Engineer: The target is a VapC45 PIN-like domain-containing protein from Enterobacterales. Its site is mostly helical, with a basic stretch and a patch of aromatic and small nonpolar residues.

The target sequence is: MSLDTADFPLVWMRRNGRDTQAELAEFSALLARAEPFVLMTDRSVGDEGEEHDRDARTQVALWKRDNRAALKRWAKGMIMLEPDDAKRVAAEAFAEYGAKFWGYPILVAADEAAGRMLALTLLSK

The starting minibinder, 93 residues long, is: SVEDDVEELKTILELSQGMYQVVKNSKNGKKLRKLIKKLIPYTKYVLKTYPKVTEAEFSKDDIEILELFEEVSEEFLPVDLADAEDKMRGIPN

In silico complex, binder last:
Amino acid sequence: MSLDTADFPLVWMRRNGRDTQAELAEFSALLARAEPFVLMTDRSVGDEGEEHDRDARTQVALWKRDNRAALKRWAKGMIMLEPDDAKRVAAEAFAEYGAKFWGYPILVAADEAAGRMLALTLLSK
Amino acid sequence: SVEDDVEELKTILELSQGMYQVVKNSKNGKKLRKLIKKLIPYTKYVLKTYPKVTEAEFSKDDIEILELFEEVSEEFLPVDLADAEDKMRGIPN
Repeated sequence: MSLDTADFPLVWMRRNGRDTQAELAEFSALLARAEPFVLMTDRSVGDEGEEHDRDARTQVALWKRDNRAALKRWAKGMIMLEPDDAKRVAAEAFAEYGAKFWGYPILVAADEAAGRMLALTLLSK
Repeated sequence: SVEDDVEELKTILELSQGMYQVVKNSKNGKKLRKLIKKLIPYTKYVLKTYPKVTEAEFSKDDIEILELFEEVSEEFLPVDLADAEDKMRGIPN
């Protein structure tokens, strides 16, 4: 996963083969900007891509703990793009649980145009 | 702080219980249910005992719970999507 900030404050999460430390370093750099942002993902399948090992999951958990306050302050939400109607309903159910855990809204949109509109709404709050 | 970490564990317990209810009868959820059935009692035990253990003992269990919850979260979306796809094809859950 890599973060594409070319369209900041919309930040696109792109899947790649980067290791966990590199991914977390990018996220930390994003938080260090100290500016509100919204995460965008266009992953249409819950493609795990790569199986996370135990050490990688521990790194993510600890990183989240260390960055709890910054995430709450600067991450205004996440938009998941899912054009398939049935998969979108399932993604919305998952987003409800994820939002409670991460402390920011997770919303699902059918296409990029709708997703961008939701992101601008989150940023205006 | 230990208090902030404890509040997160309470949230993890609530979320895990809710996730279990969603997937308790899912044909696609066998692995996920096994993970949740491990996570819930472990989290309950740690929440009950943490005032009586050292910070180091708590931290070890806390990290194990976070790791297990991340694994549960990674499994939840694919299972939920597979269930929704099966419904569209008329396959009973």

How do they meet?

Analyst: All structures and binding changes here are computed, not measured in a laboratory. The binder uses helices 1 and 3. Its acidic residues face target Arg57, Lys64, Arg65 and Arg68, while its hydrophobic residues lie against target Phe94, Tyr97 and Phe101.

Engineer: Is binding preserved, improved or reduced following p.Glu74Tyr in the binder?

Analyst: Preserved, in the prediction, so the starting design remains the current lead. In helix 3, Glu74 forms a hydrogen bond with target His52 and a salt bridge with Arg57. Tyrosine trades these for a hydrogen bond to the backbone of target Glu50, which may compensate.

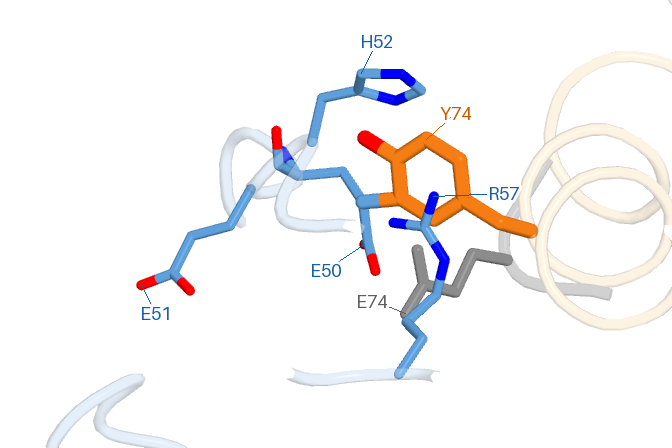
The p.Glu74Tyr substitution, with the old side chain gray, the new one orange, and target Glu50, Glu51, His52 and Arg57 blue. These views use one predicted model apiece and draw its polar contacts as dashes; the text follows the consensus of the predictions, so the two can differ.

Engineer: How would you characterise the impact of p.Met88Ile on the bound state?

Analyst: The modelled bound state is essentially unaltered, and methionine stays. Both side chains rest against target Ala86 from the far end of helix 3, so either nonpolar shape seems adequate.

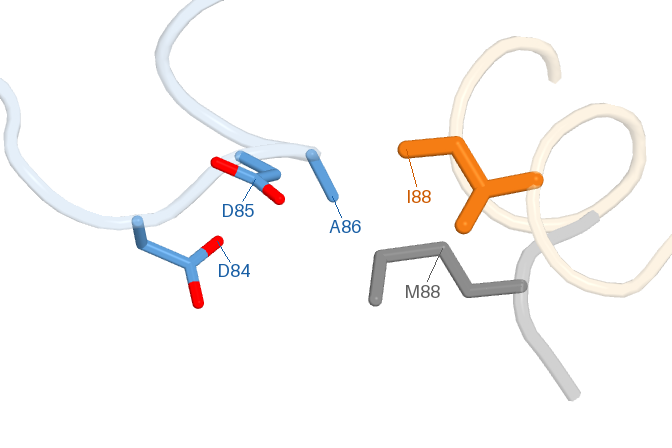
The p.Met88Ile substitution, with target Asp84, Asp85 and Ala86.

Engineer: Is p.Ser59Ala expected to increase affinity?

Analyst: Yes, an increase is expected, and this mutant becomes the current lead. Neither residue makes lasting contact with the target. Elsewhere, binder Glu67 meets target Arg57 and binder Glu70 pairs with Lys64, although binder Asp5 loses its bridge to Arg68 and binder Glu75 nears the like-charged target Glu51. Alanine favors helices, so it may act by steadying helix 3.

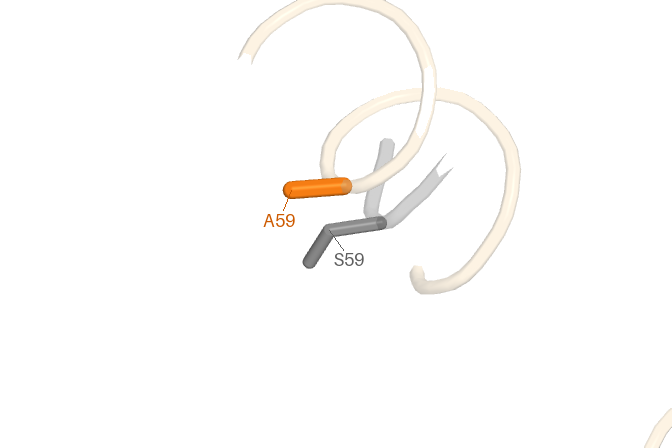
The p.Ser59Ala substitution, with no target residue near enough to draw.

Engineer: With p.Asp4Glu, would the binder hold on more firmly?

Analyst: No, about as firmly as before, by prediction, so Asp4 stays. Neither acid engages the target consistently from this helix 1 position. Binder Glu75 is no longer close to target Glu51, with no evident benefit.

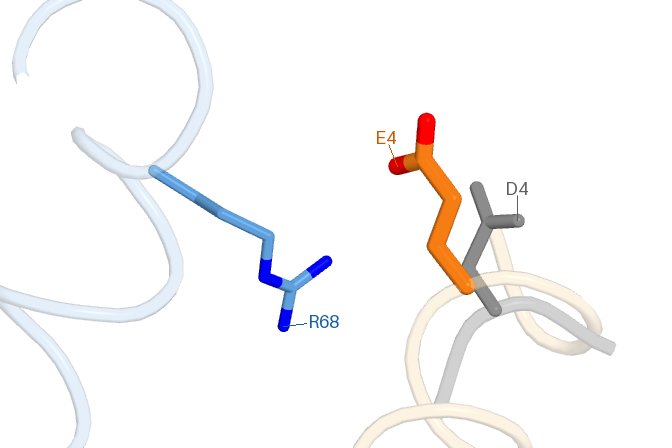
The p.Asp4Glu substitution, with target Arg68.

Engineer: Is binding worse or better with p.Glu8Gln?

Analyst: Predicted binding is worse, and Glu8 is retained. From helix 1, glutamate forms salt bridges with target Arg65 and Arg68. Glutamine is similar in size but neutral, and makes only a hydrogen bond to Arg68. The charge probably matters more than the contact gained between binder Ile63 and target Leu62.

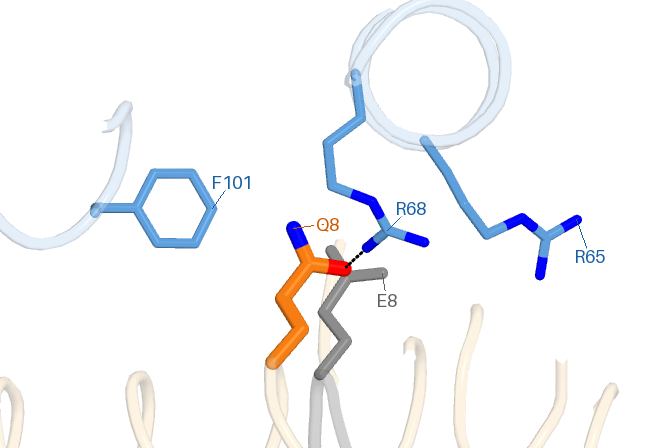
The p.Glu8Gln substitution, with target Arg65, Arg68 and Phe101.

Engineer: Is binding lost with p.Ser73Phe?

Analyst: No, it's predicted to be preserved, and the current lead stands. Ser73 in helix 3 has no stable target contact, whereas phenylalanine reaches target Phe94, Tyr97 and Gly98. Other contacts appear too, including binder Leu66 against target Ala61. A ring suits that aromatic patch, so the contacts don't explain the lack of gain.

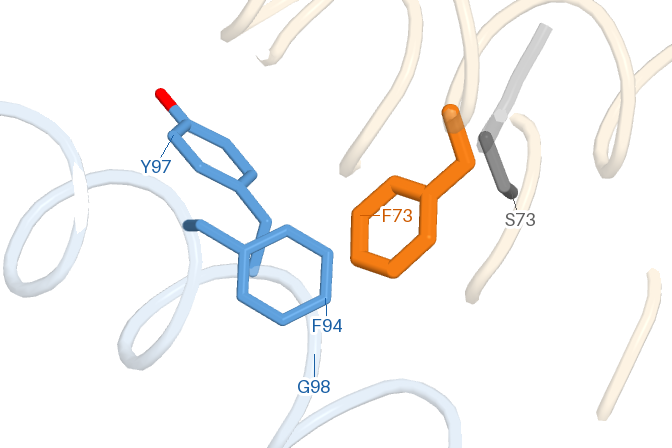
The p.Ser73Phe substitution, with target Phe94, Tyr97 and Gly98.

Engineer: Does p.Glu64Val preserve, improve or reduce binding?

Analyst: It reduces computed binding and is set aside. Glu64 in helix 3 only grazes target Arg54, and valine makes no persistent contact. Nearby, binder Glu67 loses target Arg57 and binder Glu70 loses Lys64, which pairs with binder Glu8. Valine's branching suits helices poorly and may unsettle this acidic stretch.

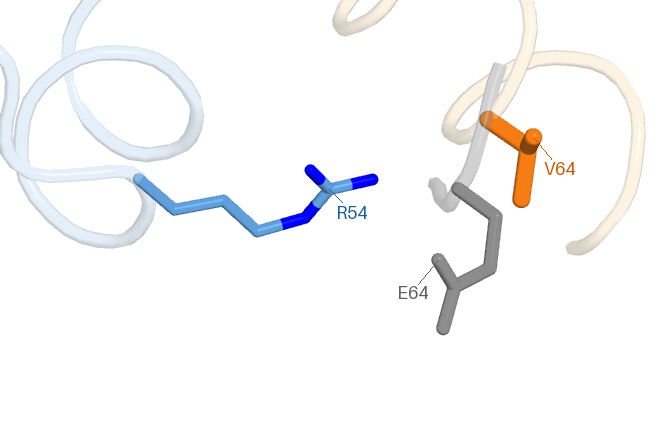
The p.Glu64Val substitution, with target Arg54.

Engineer: What does p.Glu85Trp do to the bound state?

Analyst: The modelled bound state is greatly destabilised, so Glu85 stays. Glutamate, late in helix 3, only brushes target Lys87, yet the tryptophan mutant cannot be placed reliably on the target. Added bulk or lost charge could be responsible, but so slight a contact doesn't explain so large an effect.

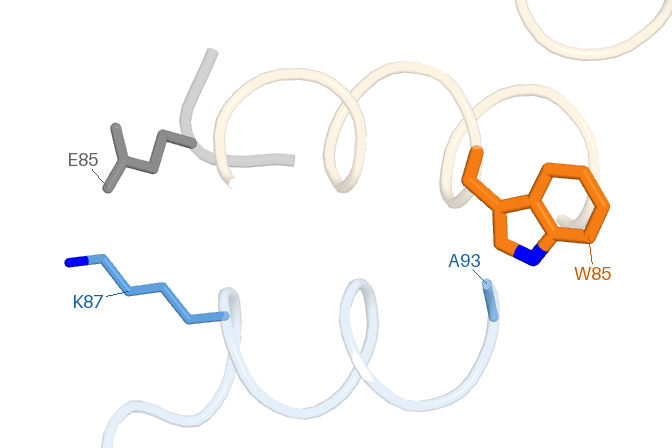
The p.Glu85Trp mutant laid onto the earlier design's pose, with target Lys87 and Ala93.

Engineer: Should we expect higher affinity from p.Glu67Asp?

Analyst: No, a decrease is expected, and Glu67 stays. In helix 3, it lies against target Arg54 and Arg57 and forms salt bridges with both. Aspartate keeps the bridges but loses the packing against Arg57, and binder Glu70 and Glu74 lose their links to target Lys64 and His52, respectively. Despite gains elsewhere, glutamate's extra methylene appears useful.

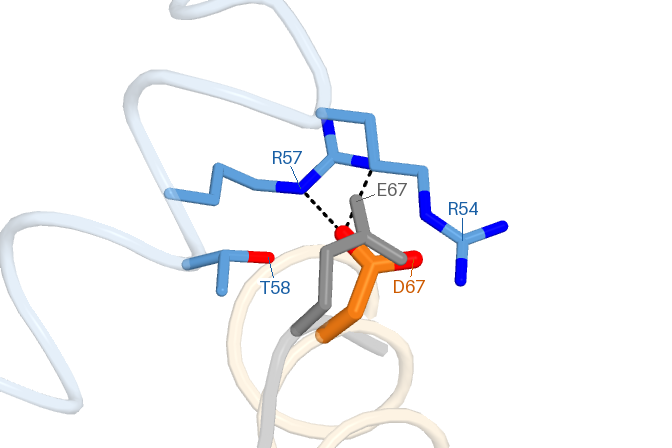
The p.Glu67Asp substitution, with target Arg54, Arg57 and Thr58.

Engineer: Would p.Ser73Ala give a firmer hold?

Analyst: No, the predicted hold is less firm, so serine remains. Alanine just skims target Phe94. Binder Glu71 loses target Arg57 and binder Glu70 loses Lys64, though binder Glu8 and Ala84 gain contacts. Perhaps serine's hydroxyl has a structural role whose loss phenylalanine can offset through packing, while alanine cannot.

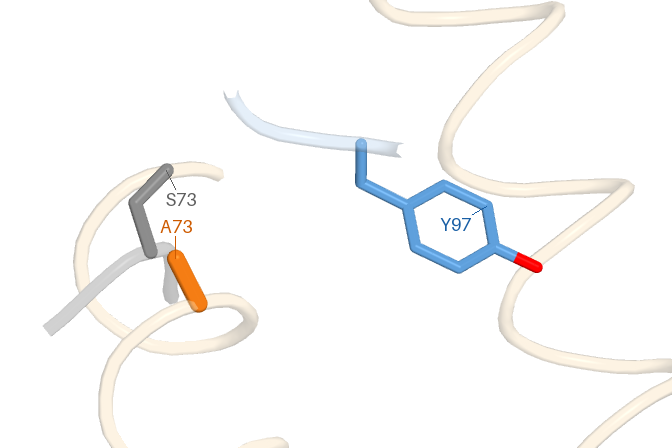
The p.Ser73Ala substitution, with target Tyr97.

Engineer: Is binding better or worse with p.Glu74Asp?

Analyst: Worse, as modelled, and the current lead is unchanged. Aspartate keeps the salt bridge to target Arg57 but loses the hydrogen bond to His52 and the packing against both. Since tyrosine is tolerated without that bridge, reaching the target loop around Glu50 and His52 may matter more than charge.

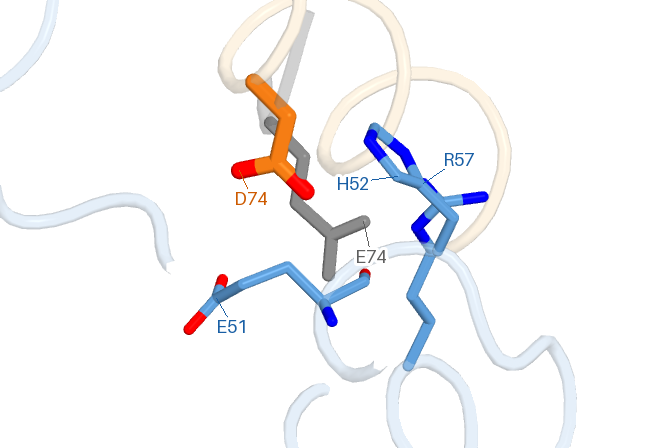
The p.Glu74Asp substitution, with target Glu51, His52 and Arg57.

Engineer: Is binding lost with p.Glu70Leu?

Analyst: No, a gain is predicted, and the substitution joins p.Ser59Ala in the current lead. Glu70 in helix 3 touches target Arg57 and pairs with Lys64. Leucine keeps the Arg57 contact and adds target Ala61, while binder Glu8 takes up Lys64. Binder Leu66 also shifts from target Arg65 to Ala61 and Leu62. This spot seems to suit a nonpolar side chain despite the surrounding charges.

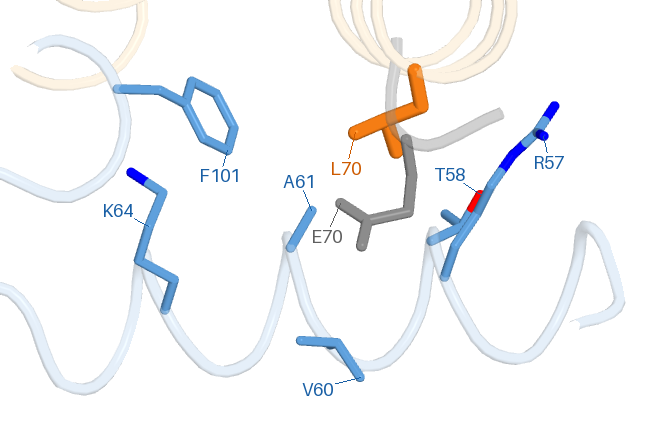
The p.Glu70Leu substitution, with target Arg57, Val60, Ala61, Lys64 and Phe101.

Engineer: Is binding preserved, improved or reduced following p.Leu70Pro?

Analyst: Sharply reduced, in the prediction, so Leu70 stays. Leucine sits against target Arg57 and Ala61, while the proline mutant has no dependable bound arrangement. Proline lacks the backbone hydrogen needed for helical hydrogen bonding, and probably distorts helix 3 within the interface.

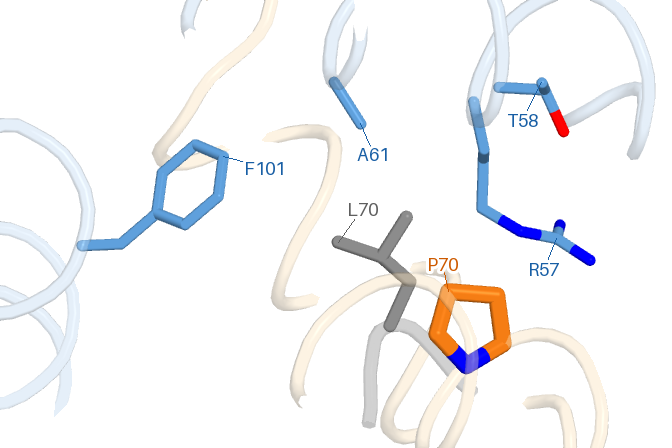
The p.Leu70Pro substitution, with target Arg57, Thr58, Ala61 and Phe101.

Engineer: How does p.Pro78Lys affect the bound state?

Analyst: The computed bound state is greatly stabilised, making this mutant the current lead. Neither residue holds a consistent target contact in this comparison. Binder Asp5 gains target Arg65 and Arg68, and binder Ile12 gains Phe101, while some helix 3 contacts lapse, including those to target Val45 and Ala90. Removing proline plausibly makes helix 3 more regular, though lysine may contribute too.

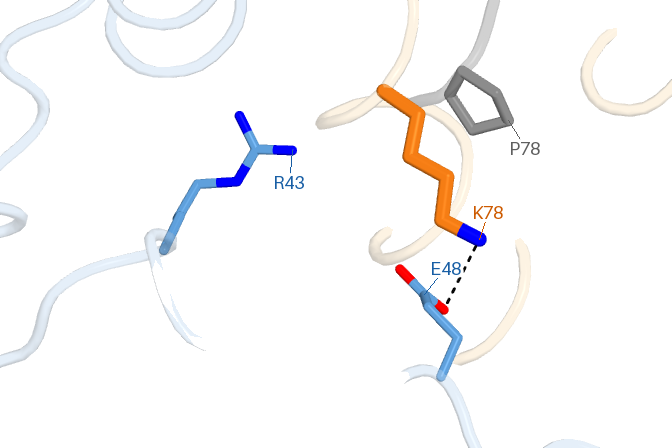
The p.Pro78Lys substitution, with target Arg43 and Glu48.

Engineer: Is p.Asp80Ala expected to raise affinity?

Analyst: Yes, a rise is expected, and it is carried into the current lead. Asp80 in helix 3 has no settled contact at this stage, whereas alanine fits against target Ala90. Binder Leu77 gains target Val45 and Ala90, and binder Leu81 gains Ala86, although helix 1 gives up some contact with target Phe94 and Tyr97. A methyl group likely suits this nonpolar surface better than a carboxylate.

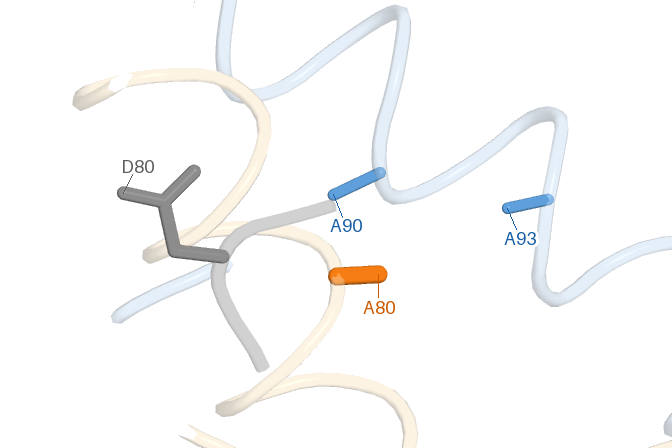
The p.Asp80Ala substitution, with the old binder laid onto the new pose beside target Ala90 and Ala93.

Engineer: Would the binder grip more firmly with p.Ala84Leu?

Analyst: No, less firmly, as predicted, so Ala84 stays. From helix 3, alanine nestles against target Ala86 and Val89. Leucine meets Ala90 instead, while binder Ala80 loses that residue and binder Phe76 loses target Ala93 and Phe94. The larger side chain may shift closely fitted helices.

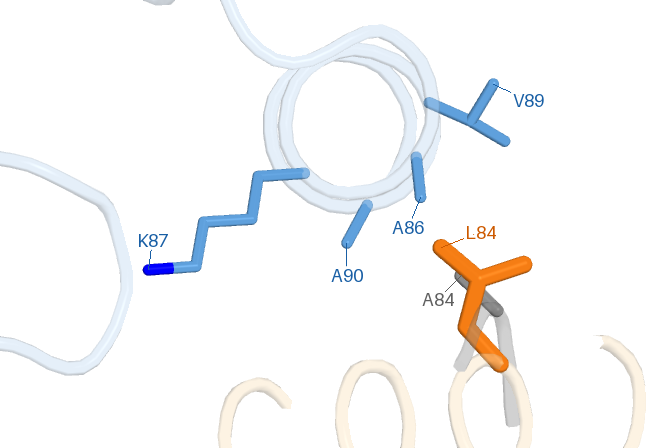
The p.Ala84Leu substitution, with target Ala86, Lys87, Val89 and Ala90.

Engineer: Is binding worse or better with p.Asp62Gln?

Analyst: Neither; predicted binding is about unchanged, and Asp62 stays. Its salt bridge from early in helix 3 to target Arg65 gives way to glutamine packing against the same residue, suggesting that charge is dispensable here.

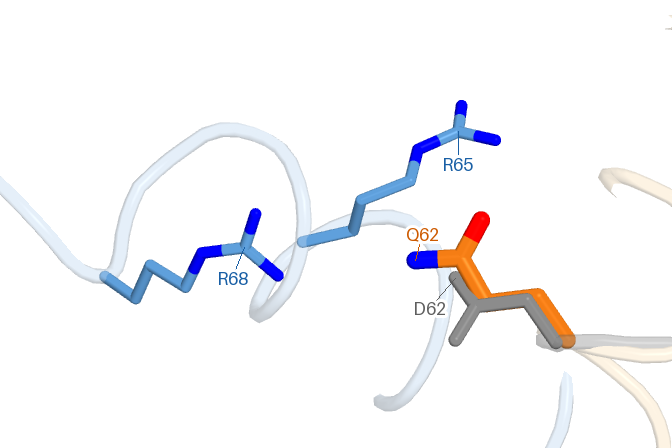
The p.Asp62Gln substitution, with target Arg65 and Arg68.

Engineer: Which design ranks highest overall?

Analyst: The one combining p.Ser59Ala, p.Glu70Leu, p.Pro78Lys and p.Asp80Ala. It is predicted to bind far better than the starting design, with a confidently modelled interface in which binder Lys78 also pairs with target Glu51.

Its sequence is: SVEDDVEELKTILELSQGMYQVVKNSKNGKKLRKLIKKLIPYTKYVLKTYPKVTEAEFAKDDIEILELFLEVSEEFLKVALADAEDKMRGIPN

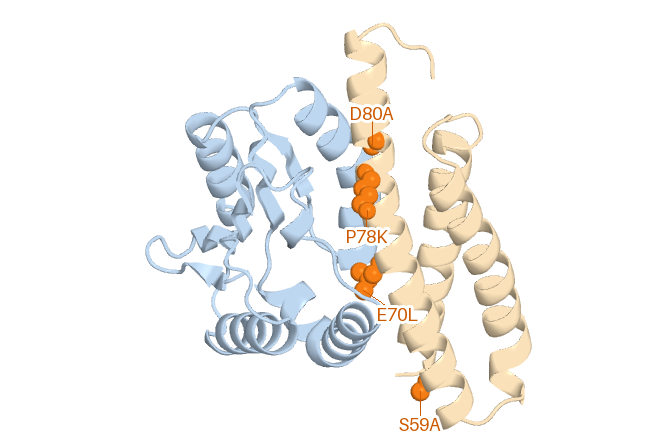
The final complex, with the target pale blue, the binder pale orange, and side chains that differ from the start as orange spheres.

Engineer: What does this target want from a binder?

Analyst: The predictions favor glutamate at binder positions 8 and 67, facing the target's basic helix, and a side chain at 74 long enough to reach the neighboring loop. Leucine is preferred at 70, against target Arg57, Val60 and Phe101. Alanine suits 80 and 84, opposite target Ala86, Val89 and Ala90. Binder Ile12, Leu15, Met19, Phe69, Phe76 and Leu77 cover the aromatic patch, and binder Asp5 and Glu71 add salt bridges, though no mutant tests these directly.

The predictions also seem to favor a regular helix 3, with alanine at 59 and lysine at 78. They argue against proline at 70 or 78, glutamine at 8, shorter acids at 67 or 74, and leucine at 84. Even where direct contact is slight, they disfavor valine at 64, alanine at 73 and especially tryptophan at 85.